Designing a nanobody against Q6MZZ7

The target was the protein with UniProt accession Q6MZZ7, or a domain of it: TFKDETFPAADSSIGQKLLQEKRLSNVIWKRPQDLPGGPPHFILDDISRFDIQQGGAADCWFLAALGSLTQNPQYRQKILMVQSFSHQYAGIFRFRFWQCGQWVEVVIDDRLPVQGDKCLFVRPRHQNQEFWPCLLEKAYAKLLGSYSDLHYGFLEDALVDLTGGVITNIHLHSSPVDLVKAVKTATKAGSLITCATPSGPTDTAQAMENGLVSLHAYTVTGAEQIQYRRGWEEIISLWNPWGWGEAEWRGRWSDGSQEWEETCDPRKSQLHKKREDGEFWMSCQDFQQKFIAMFICSEI

The starting nanobody, numbered sequentially like the target, was: QVQLVESGGGLVQPGGSLRLSCAASGFTFSDYRSYALGWFRQAPGQGLEAVAAISTSSGRTYYADSVKGRFTISRDNSKNTLYLQMNSLRAEDTAVYYCAAHLGYGSYYTSAYDYWGQGTLVTVSS

Predicted complex (target, then binder):
């Protein structure tokens, strides 16, 4: 099986910043076949943002962009290509990123850094069965230099590196924005949509009492006007690349809130899926108060 | 407590050069976390304009179309100082220039930066 000499299964590929911060030593690298959980798959079912679960690097800026990318078949095909752990498998995987005006292929071996039986970084879903997100994260780490170079970054970089597209920045505190129109228009165009929270009380990403994570990036997954009482409210849906519900919004229109019980909108069951998967709704008013920016990445 | 202090502004003739500095304290550019560091300017009677920005993690730079090829943003991590080298100066470059910093996720050229300096005046006239 292939062994990548340029991004080896060694501490140099993790980088000193993360080794020091996480106090890691003697990190073990394993191929997916050597992890518990049964036969590995590159893609188990269809590609979904819910296949992604952020791990030990603060790379939500990349994973939020990736979450949005999963909704665009053209970019998915370009980035992921057709690969498997069975057909012509040799422990080698390849991905494409946009760099300096052109698509660049990045080749990796499939040795992933682990501690115990768990991946240190992006984690495979369904108990070590689906690996495309883990391998794509490794490829992006190789492109940037190490896993440490993924630790905090900018959404614009990730959006461009995944698409080659043009970024529209919407500053949520500085001017009025018809968010529902903006999100619906961008979604119809196949654009990637992400957003970010400001710094919190510390200089690290932390879950806050309201359920949002400070210093964190989210995928924007939809927006709607919804019937509520004697009028209409505007709501927006977001996805947290942490991938679990423990850090989901707890305010108005959140899962389990009274707003969902009280709405008479006929689309209620389509819009409100009460799952602990990192996806949630909030009012557009709260969104504009709690987030600093929304980014729309469009095809040239 | 984060502070940004600009210096290096002044009067210069068209075609001349000037280098602005921004000394930062309360955080370090060599931190493992990513910062957006930027220069913004405001001419009399005009709104705030993003001039140039740099990411501490990726090293990527942004330049406004009006300054591309003439201005260079750079930093010295050992001195915790951001620079703007301004060459081939024009009258329309006259403005108060502001240094700004933002921890984490944002835009290279957005006015939504968390920390701002007090500004330094650059006047380009013959």
């Amino acid at each position: 099986t292939f062994k990548d000499e340029t991004f080896p299964a060694a501490d140099s590929s993790i980088g000193q910043k993360l080794l020091q911060e996480k106090r890691l030593s003697n990190v073990i690298w394993k191929r997916p076949q050597d992890l518990p959980g049964g036969p590995p798959h590159f893609i188990l079912d269809d590609i979904s943002r819910f296949d992604i679960q952020q791990g030990g690097a603060a790379d939500c800026w990349f994973l939020a962009a990736l979450g949005s990318l999963t909704q665009n078949p053209q970019y998915r095909q370009k980035i992921l290509m057709v690969q498997s752990f069975s057909h012509q498998y040799a422990g080698i995987f390849r991905f494409r990123f946009w760099q300096c005006g052109q698509w660049v292929e990045v080749v990796i071996d499939d040795r992933l850094p682990v501690q115990g039986d768990k991946c240190l970084f992006v984690r495979p879903r369904h108990q070590n069965q689906e690996f495309w997100p883990c391998l794509l994260e490794k490829a992006y780490a190789k492109l940037l230099g190490s896993y440490s170079d993924l630790h905090y970054g900018f959404l614009e970089d990730a959006l461009v590196d995944l698409t080659g597209g043009v970024i529209t920045n919407i500053h949520l505190h500085s001017s009025p924005v018809d968010l529902v129109k903006a999100v619906k228009t961008a979604t119809k165009a196949g654009s990637l949509i992400t957003c970010a929270t400001p710094s919190g009380p510390t200089d690290t990403a932390q879950a806050m009492e309201n359920g949002l994570v400070s210093l964190h990036a989210y995928t924007v997954t939809g927006a709607e006007q919804i019937q509520y009482r004697r009028g209409w409210e505007e709501i927006i849906s977001l996805w947290n690349p942490w991938g679990w519900g423990e850090a989901e919004w707890r305010g108005r229109w959140s899962d389990g809130s009274q707003e969902w019980e009280e709405t008479c909108d006929p689309r209620k069951s389509q819009l409100h899926k009460k799952r602990e998967d990192g996806e949630f709704w909030m009012s557009c008013q709260d969104f504009q108060q709690k987030f600093i920016a929304m980014f729309i990445c469009s095809e040239i | 407590q984060v502070q940004l202090v600009e210096s290096g502004g002044g009067l210069v003739q068209p075609g001349g050069s000037l280098r602005l500095s921004c000394a930062a304290s309360g955080f370090t550019f060599s931190d493992y976390r990513s910062y957006a560091l930027g220069w913004f300017r405001q001419a009399p009677g005009q709104g705030l304009e993003a001039v140039a920005a740099i990411s501490t993690s990726s090293g990527r730079t942004y330049y406004a179309d009006s300054v591309k090829g003439r201005f260079t943003i750079s930093r010295d991590n050992s001195k915790n100082t951001l620079y703007l080298q301004m060459n081939s100066l024009r009258a329309e470059d006259t403005a108060v220039y502001y240094c700004a910093a933002h921890l984490g996720y944002g835009s290279y050229y957005t006015s939504a930066y968390d920390y701002w300096g007090q500004g330094t005046l650059v006047t380009v006239s013959s």

Every structure and effect on binding reported here came from computation, not experiment.

1. The first variant carried T56G and S58G in CDR2 and Y105W in CDR3. Benchmarked against the template, meaning the best design so far, it ranked equally poorly for predicted binding. Neither it nor the starting nanobody could be placed reliably on the target, so no contacts explained the result. The starting sequence remained the template.

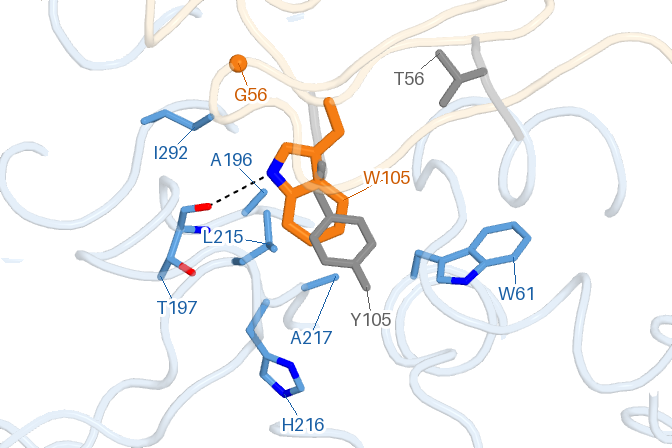
Y105W and T56G are shown with old side chains in gray, new ones in orange, and target residues including W61, L215 and H216 in blue. Only one of the repeated predictions is pictured each time, with dashes for its possible hydrogen bonds; the discussion ignores those that don't recur across predictions.

2. With T56G, S58G and S107T, predicted binding was on par with that of the template. Two flexible glycines and an extra methyl group still left the nanobody without a dependable placement, and the changes were dropped.

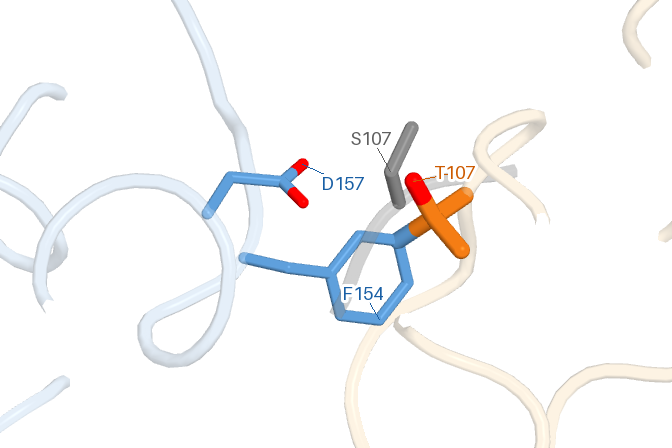
S107T is shown with target F154 and D157, the old binder overlaid on the new pose.

3. Engineering A36T, S111E and A112L into the nanobody gave the target a tighter predicted partner. A defined interface appeared, with binder T36 against target F154, E111 against target H171, and L112 against target I292. The larger side chains may have buried more surface, although their contributions could not be separated. This variant became the template.

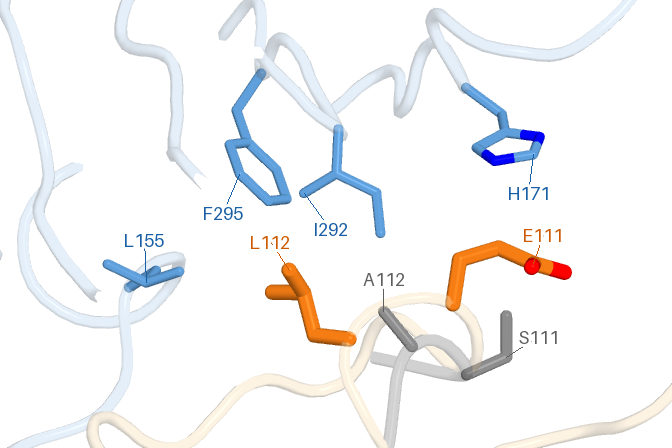
A112L and S111E are shown with target H171, I292 and F295, the old binder overlaid on the new pose.

4. Carrying L103I and Y105F, the nanobody was predicted to bind about as well as the template. Isoleucine touched target D203 as leucine had. Phenylalanine stayed in the tyrosine's pocket, formed by target C60, W61, Y152, L155, L215 and H216, and exchanged contact with target A58 for A217. The ring therefore seemed to matter more than its hydroxyl. Neither change was kept.

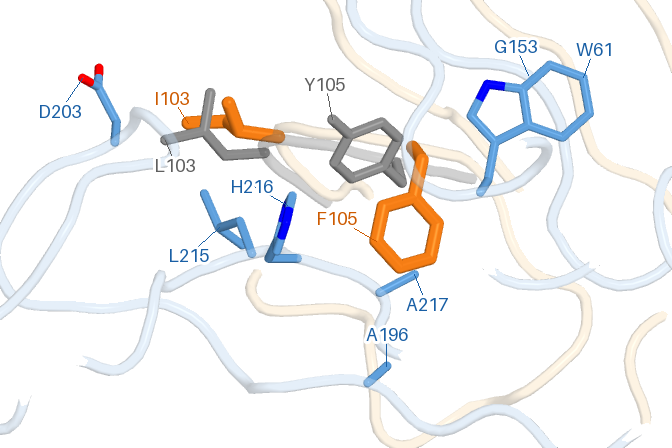
Y105F and L103I are shown with target W61, D203, L215 and H216.

5. The variant combining T56G, S58G and L103P ranked far above the template for predicted binding. The nanobody shifted on the target. Where leucine had touched target D203, proline lay against target I292 and hydrogen-bonded through its backbone to target S199. Binder S34 also gained a hydrogen bond to that serine, while binder T36 left target F154. Neither glycine made a lasting contact, and position 58 gave up target D149. Proline restricts the backbone and may have held CDR3 in a suitable shape, but it was not tested alone. All three changes entered the template.

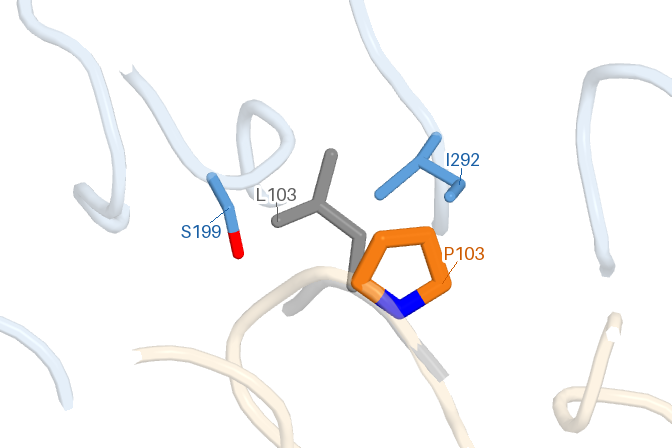
L103P is shown with target S199 and I292, the old binder overlaid on the new pose.

6. With F29T, D31T and Y32F in CDR1, predicted binding was weaker than that of the template. Position 29 lost its light contact with target G200 and P201. Binder D31 had rested against target T202, whereas threonine only grazed target P201. Position 32 made no lasting contact in either form. The lost packing apparently outweighed any relief from removing a negative charge near target D203, and the template stood.

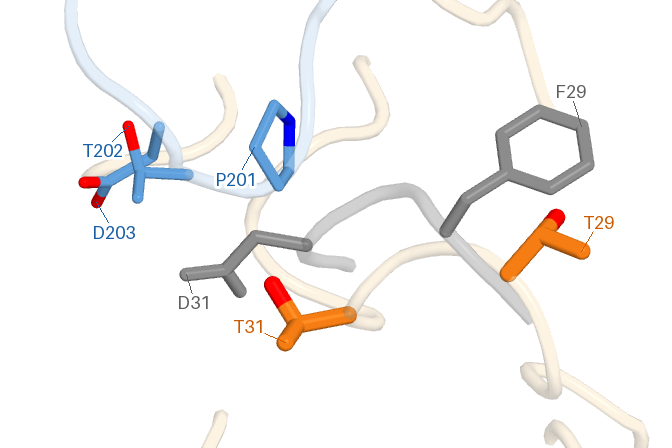
D31T and F29T are shown with target P201, T202 and D203.

7. Introducing D31R and G58Y made the nanobody a far looser predicted partner. Arginine might have been expected to suit the nearby target D203, but the complex no longer had a reliable arrangement. Either bulky side chain could have disturbed the fit, and no contacts showed which. Both were discarded.

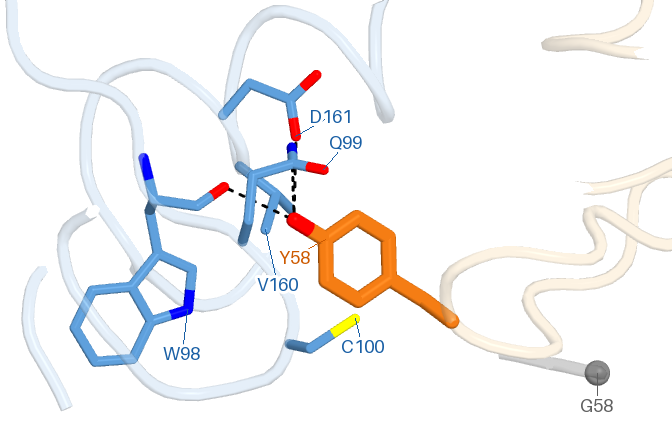
G58Y is shown with target W98, Q99 and D161, the old binder overlaid on the new pose.

8. Carrying F29S and D31T, the nanobody was predicted to be a far weaker binder than the template, which was retained. Position 29 again lost target G200 and P201, and position 31 traded target T202 for a glancing contact with P201. Serine may have replaced the phenyl ring even less well than threonine, but variant 6 also carried Y32F, and these contacts did not explain the larger loss.

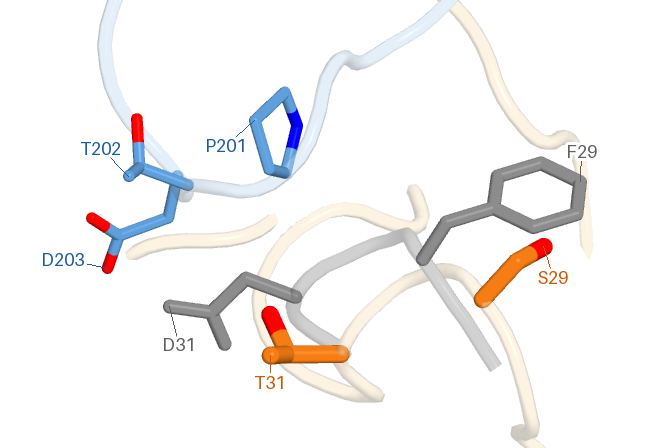
D31T and F29S are shown with target P201, T202 and D203.

9. Benchmarked against the template, the variant with G56N, S57H and S107T ranked higher for predicted binding. Unlike glycine, N56 reached target Y152. Position 57 gave up a backbone hydrogen bond to target K17, and its histidine instead lay against target Y152 and D203, hydrogen-bonding to the latter's backbone. Binder T107 preserved serine's hydrogen bond to target E156. Elsewhere, binder R60 gained contact with target W61 and L144. Fuller packing by CDR2 plausibly helped, though no change was isolated. All three were carried forward.

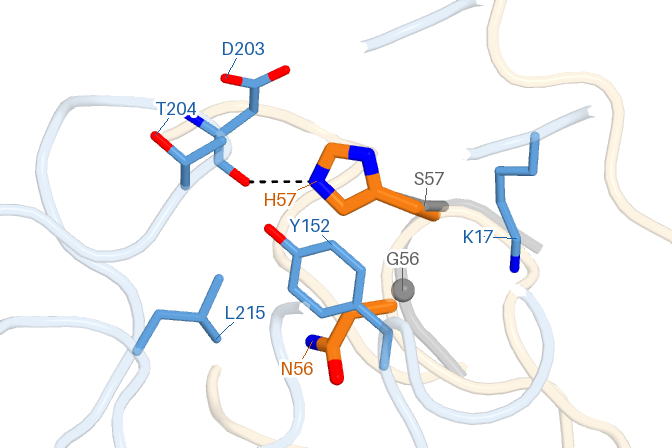
S57H and G56N are shown with target K17, Y152 and D203.

10. With A53F alone, predicted binding was far weaker than that of the template. Alanine had sat directly against target F154, and with phenylalanine the nanobody could no longer be placed reliably. The space probably accommodated a methyl group but not a second ring, so alanine stayed.

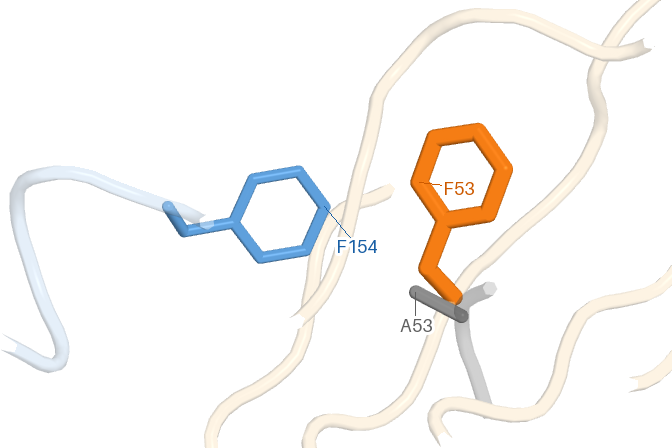
A53F is shown with target F154.

11. Engineering in S30Y left the nanobody an essentially unchanged partner in the prediction. Serine had only brushed target residues 199 to 201, whereas tyrosine lay against target S199 and G200 and hydrogen-bonded to the S199 backbone. However, binder G104 lost its hydrogen bond to that same serine, and binder Y108 lost packing with target D157. Gains and losses may have cancelled, and the change was not adopted.

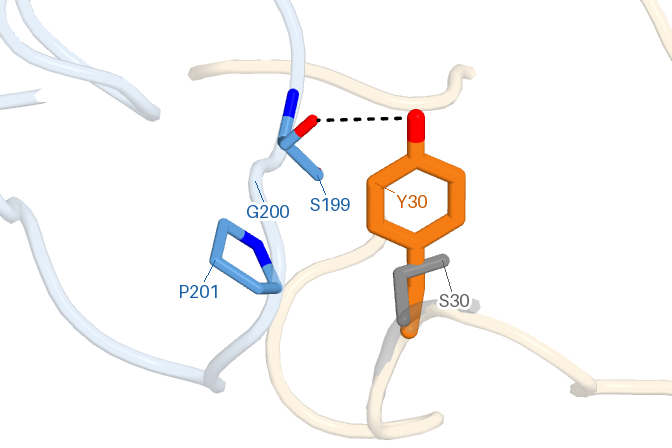
S30Y is shown with target S199, G200 and P201.

12. Carrying S34T and S55T, the nanobody was predicted to bind much like the template. Position 34 lost its contacts with target S199 and D203. Position 55 kept target F154 but lost target G153 and a hydrogen bond to the backbone of target Y152. Binder R60 gained a hydrogen bond to the backbone of target D149, though this hardly explained why the losses were tolerated. The template stayed as it was.

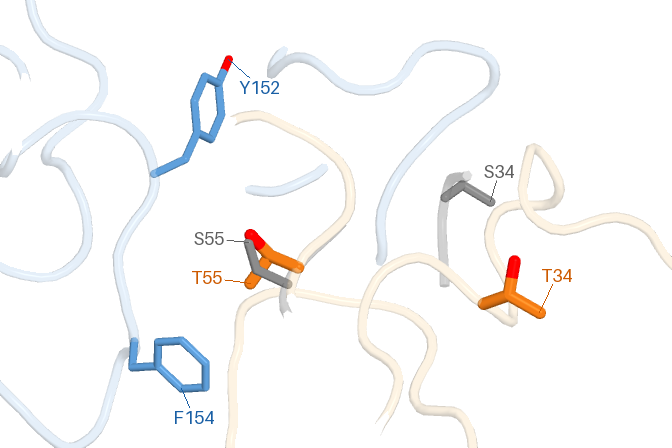
S34T and S55T are shown with target Y152 and F154, the old binder overlaid on the new pose.

13. The N56H variant ranked below the template for predicted binding. Histidine kept asparagine's contact with target Y152 and added target L215. Binder S34, however, lost a hydrogen bond to target S199 and formed one to the backbone of target G200. The larger ring may have unsettled neighboring CDR1, and asparagine was retained.

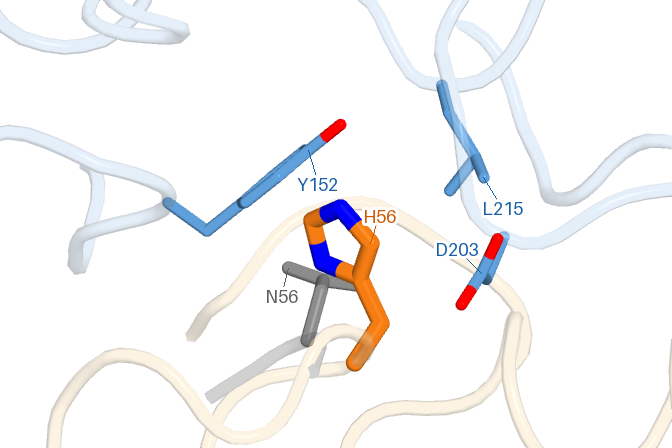
N56H is shown with target Y152, D203 and L215.

14. With S34T alone, predicted binding was weaker than that of the template. Threonine kept serine's hydrogen bonds to target S199 and its contact with target D203, and also reached target L215. Binder D31 and R33 lost their packing against target D203, while binder S30 moved onto it. The added methyl group may have rearranged CDR1 unfavorably, an effect that S55T perhaps offset in variant 12. The change was not kept.

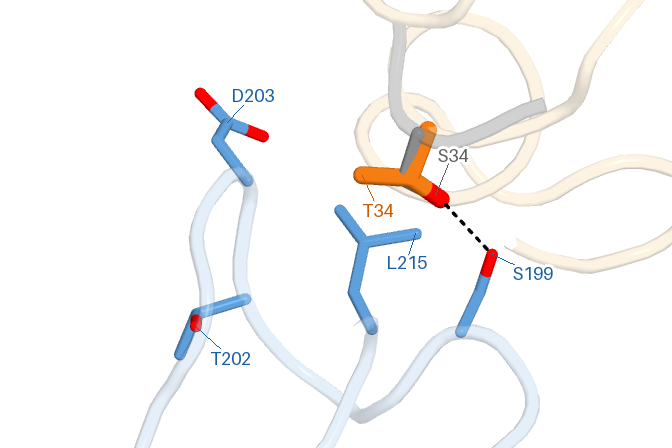
S34T is shown with target S199, T202, D203 and L215.

The best design was variant 9, which ranked far above the start for predicted binding. It carried A36T, T56N, S57H, S58G, L103P, S107T, S111E and A112L, giving the sequence: QVQLVESGGGLVQPGGSLRLSCAASGFTFSDYRSYTLGWFRQAPGQGLEAVAAISNHGGRTYYADSVKGRFTISRDNSKNTLYLQMNSLRAEDTAVYYCAAHPGYGTYYTELYDYWGQGTLVTVSS

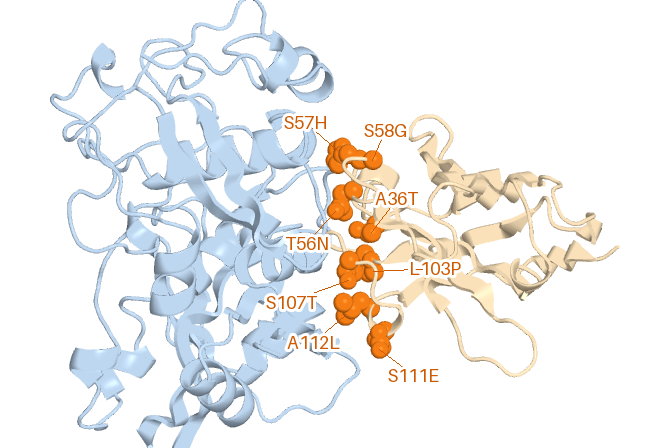
The final complex is shown with the target in pale blue, the binder in pale orange, and side chains that differ from the start as orange spheres.

In CDR3, the predictions favored an aromatic ring at 105 in the pocket around target W61 and Y152, and proline at 103 beside target S199 and I292. A small hydroxyl side chain at 107 and tyrosines at 108 and 109 met the acidic patch of target E156 and D157, while leucine at 112 covered target A293 and F295.

In CDR2, they favored a small residue at 53 against target F154, with asparagine at 56 and histidine at 57 against target Y152. In CDR1, they favored phenylalanine at 29 beside target P201, serine at 34 hydrogen-bonded to target S199, and arginine at 33 in a salt bridge with target D203. They disfavored added bulk at 53, histidine at 56, S34T alone, small polar replacements at 29 and 31 together, and D31R combined with G58Y. Extra contacts from a larger side chain brought no predicted benefit in variants 11, 13 and 14, where other binder residues lost some of their own.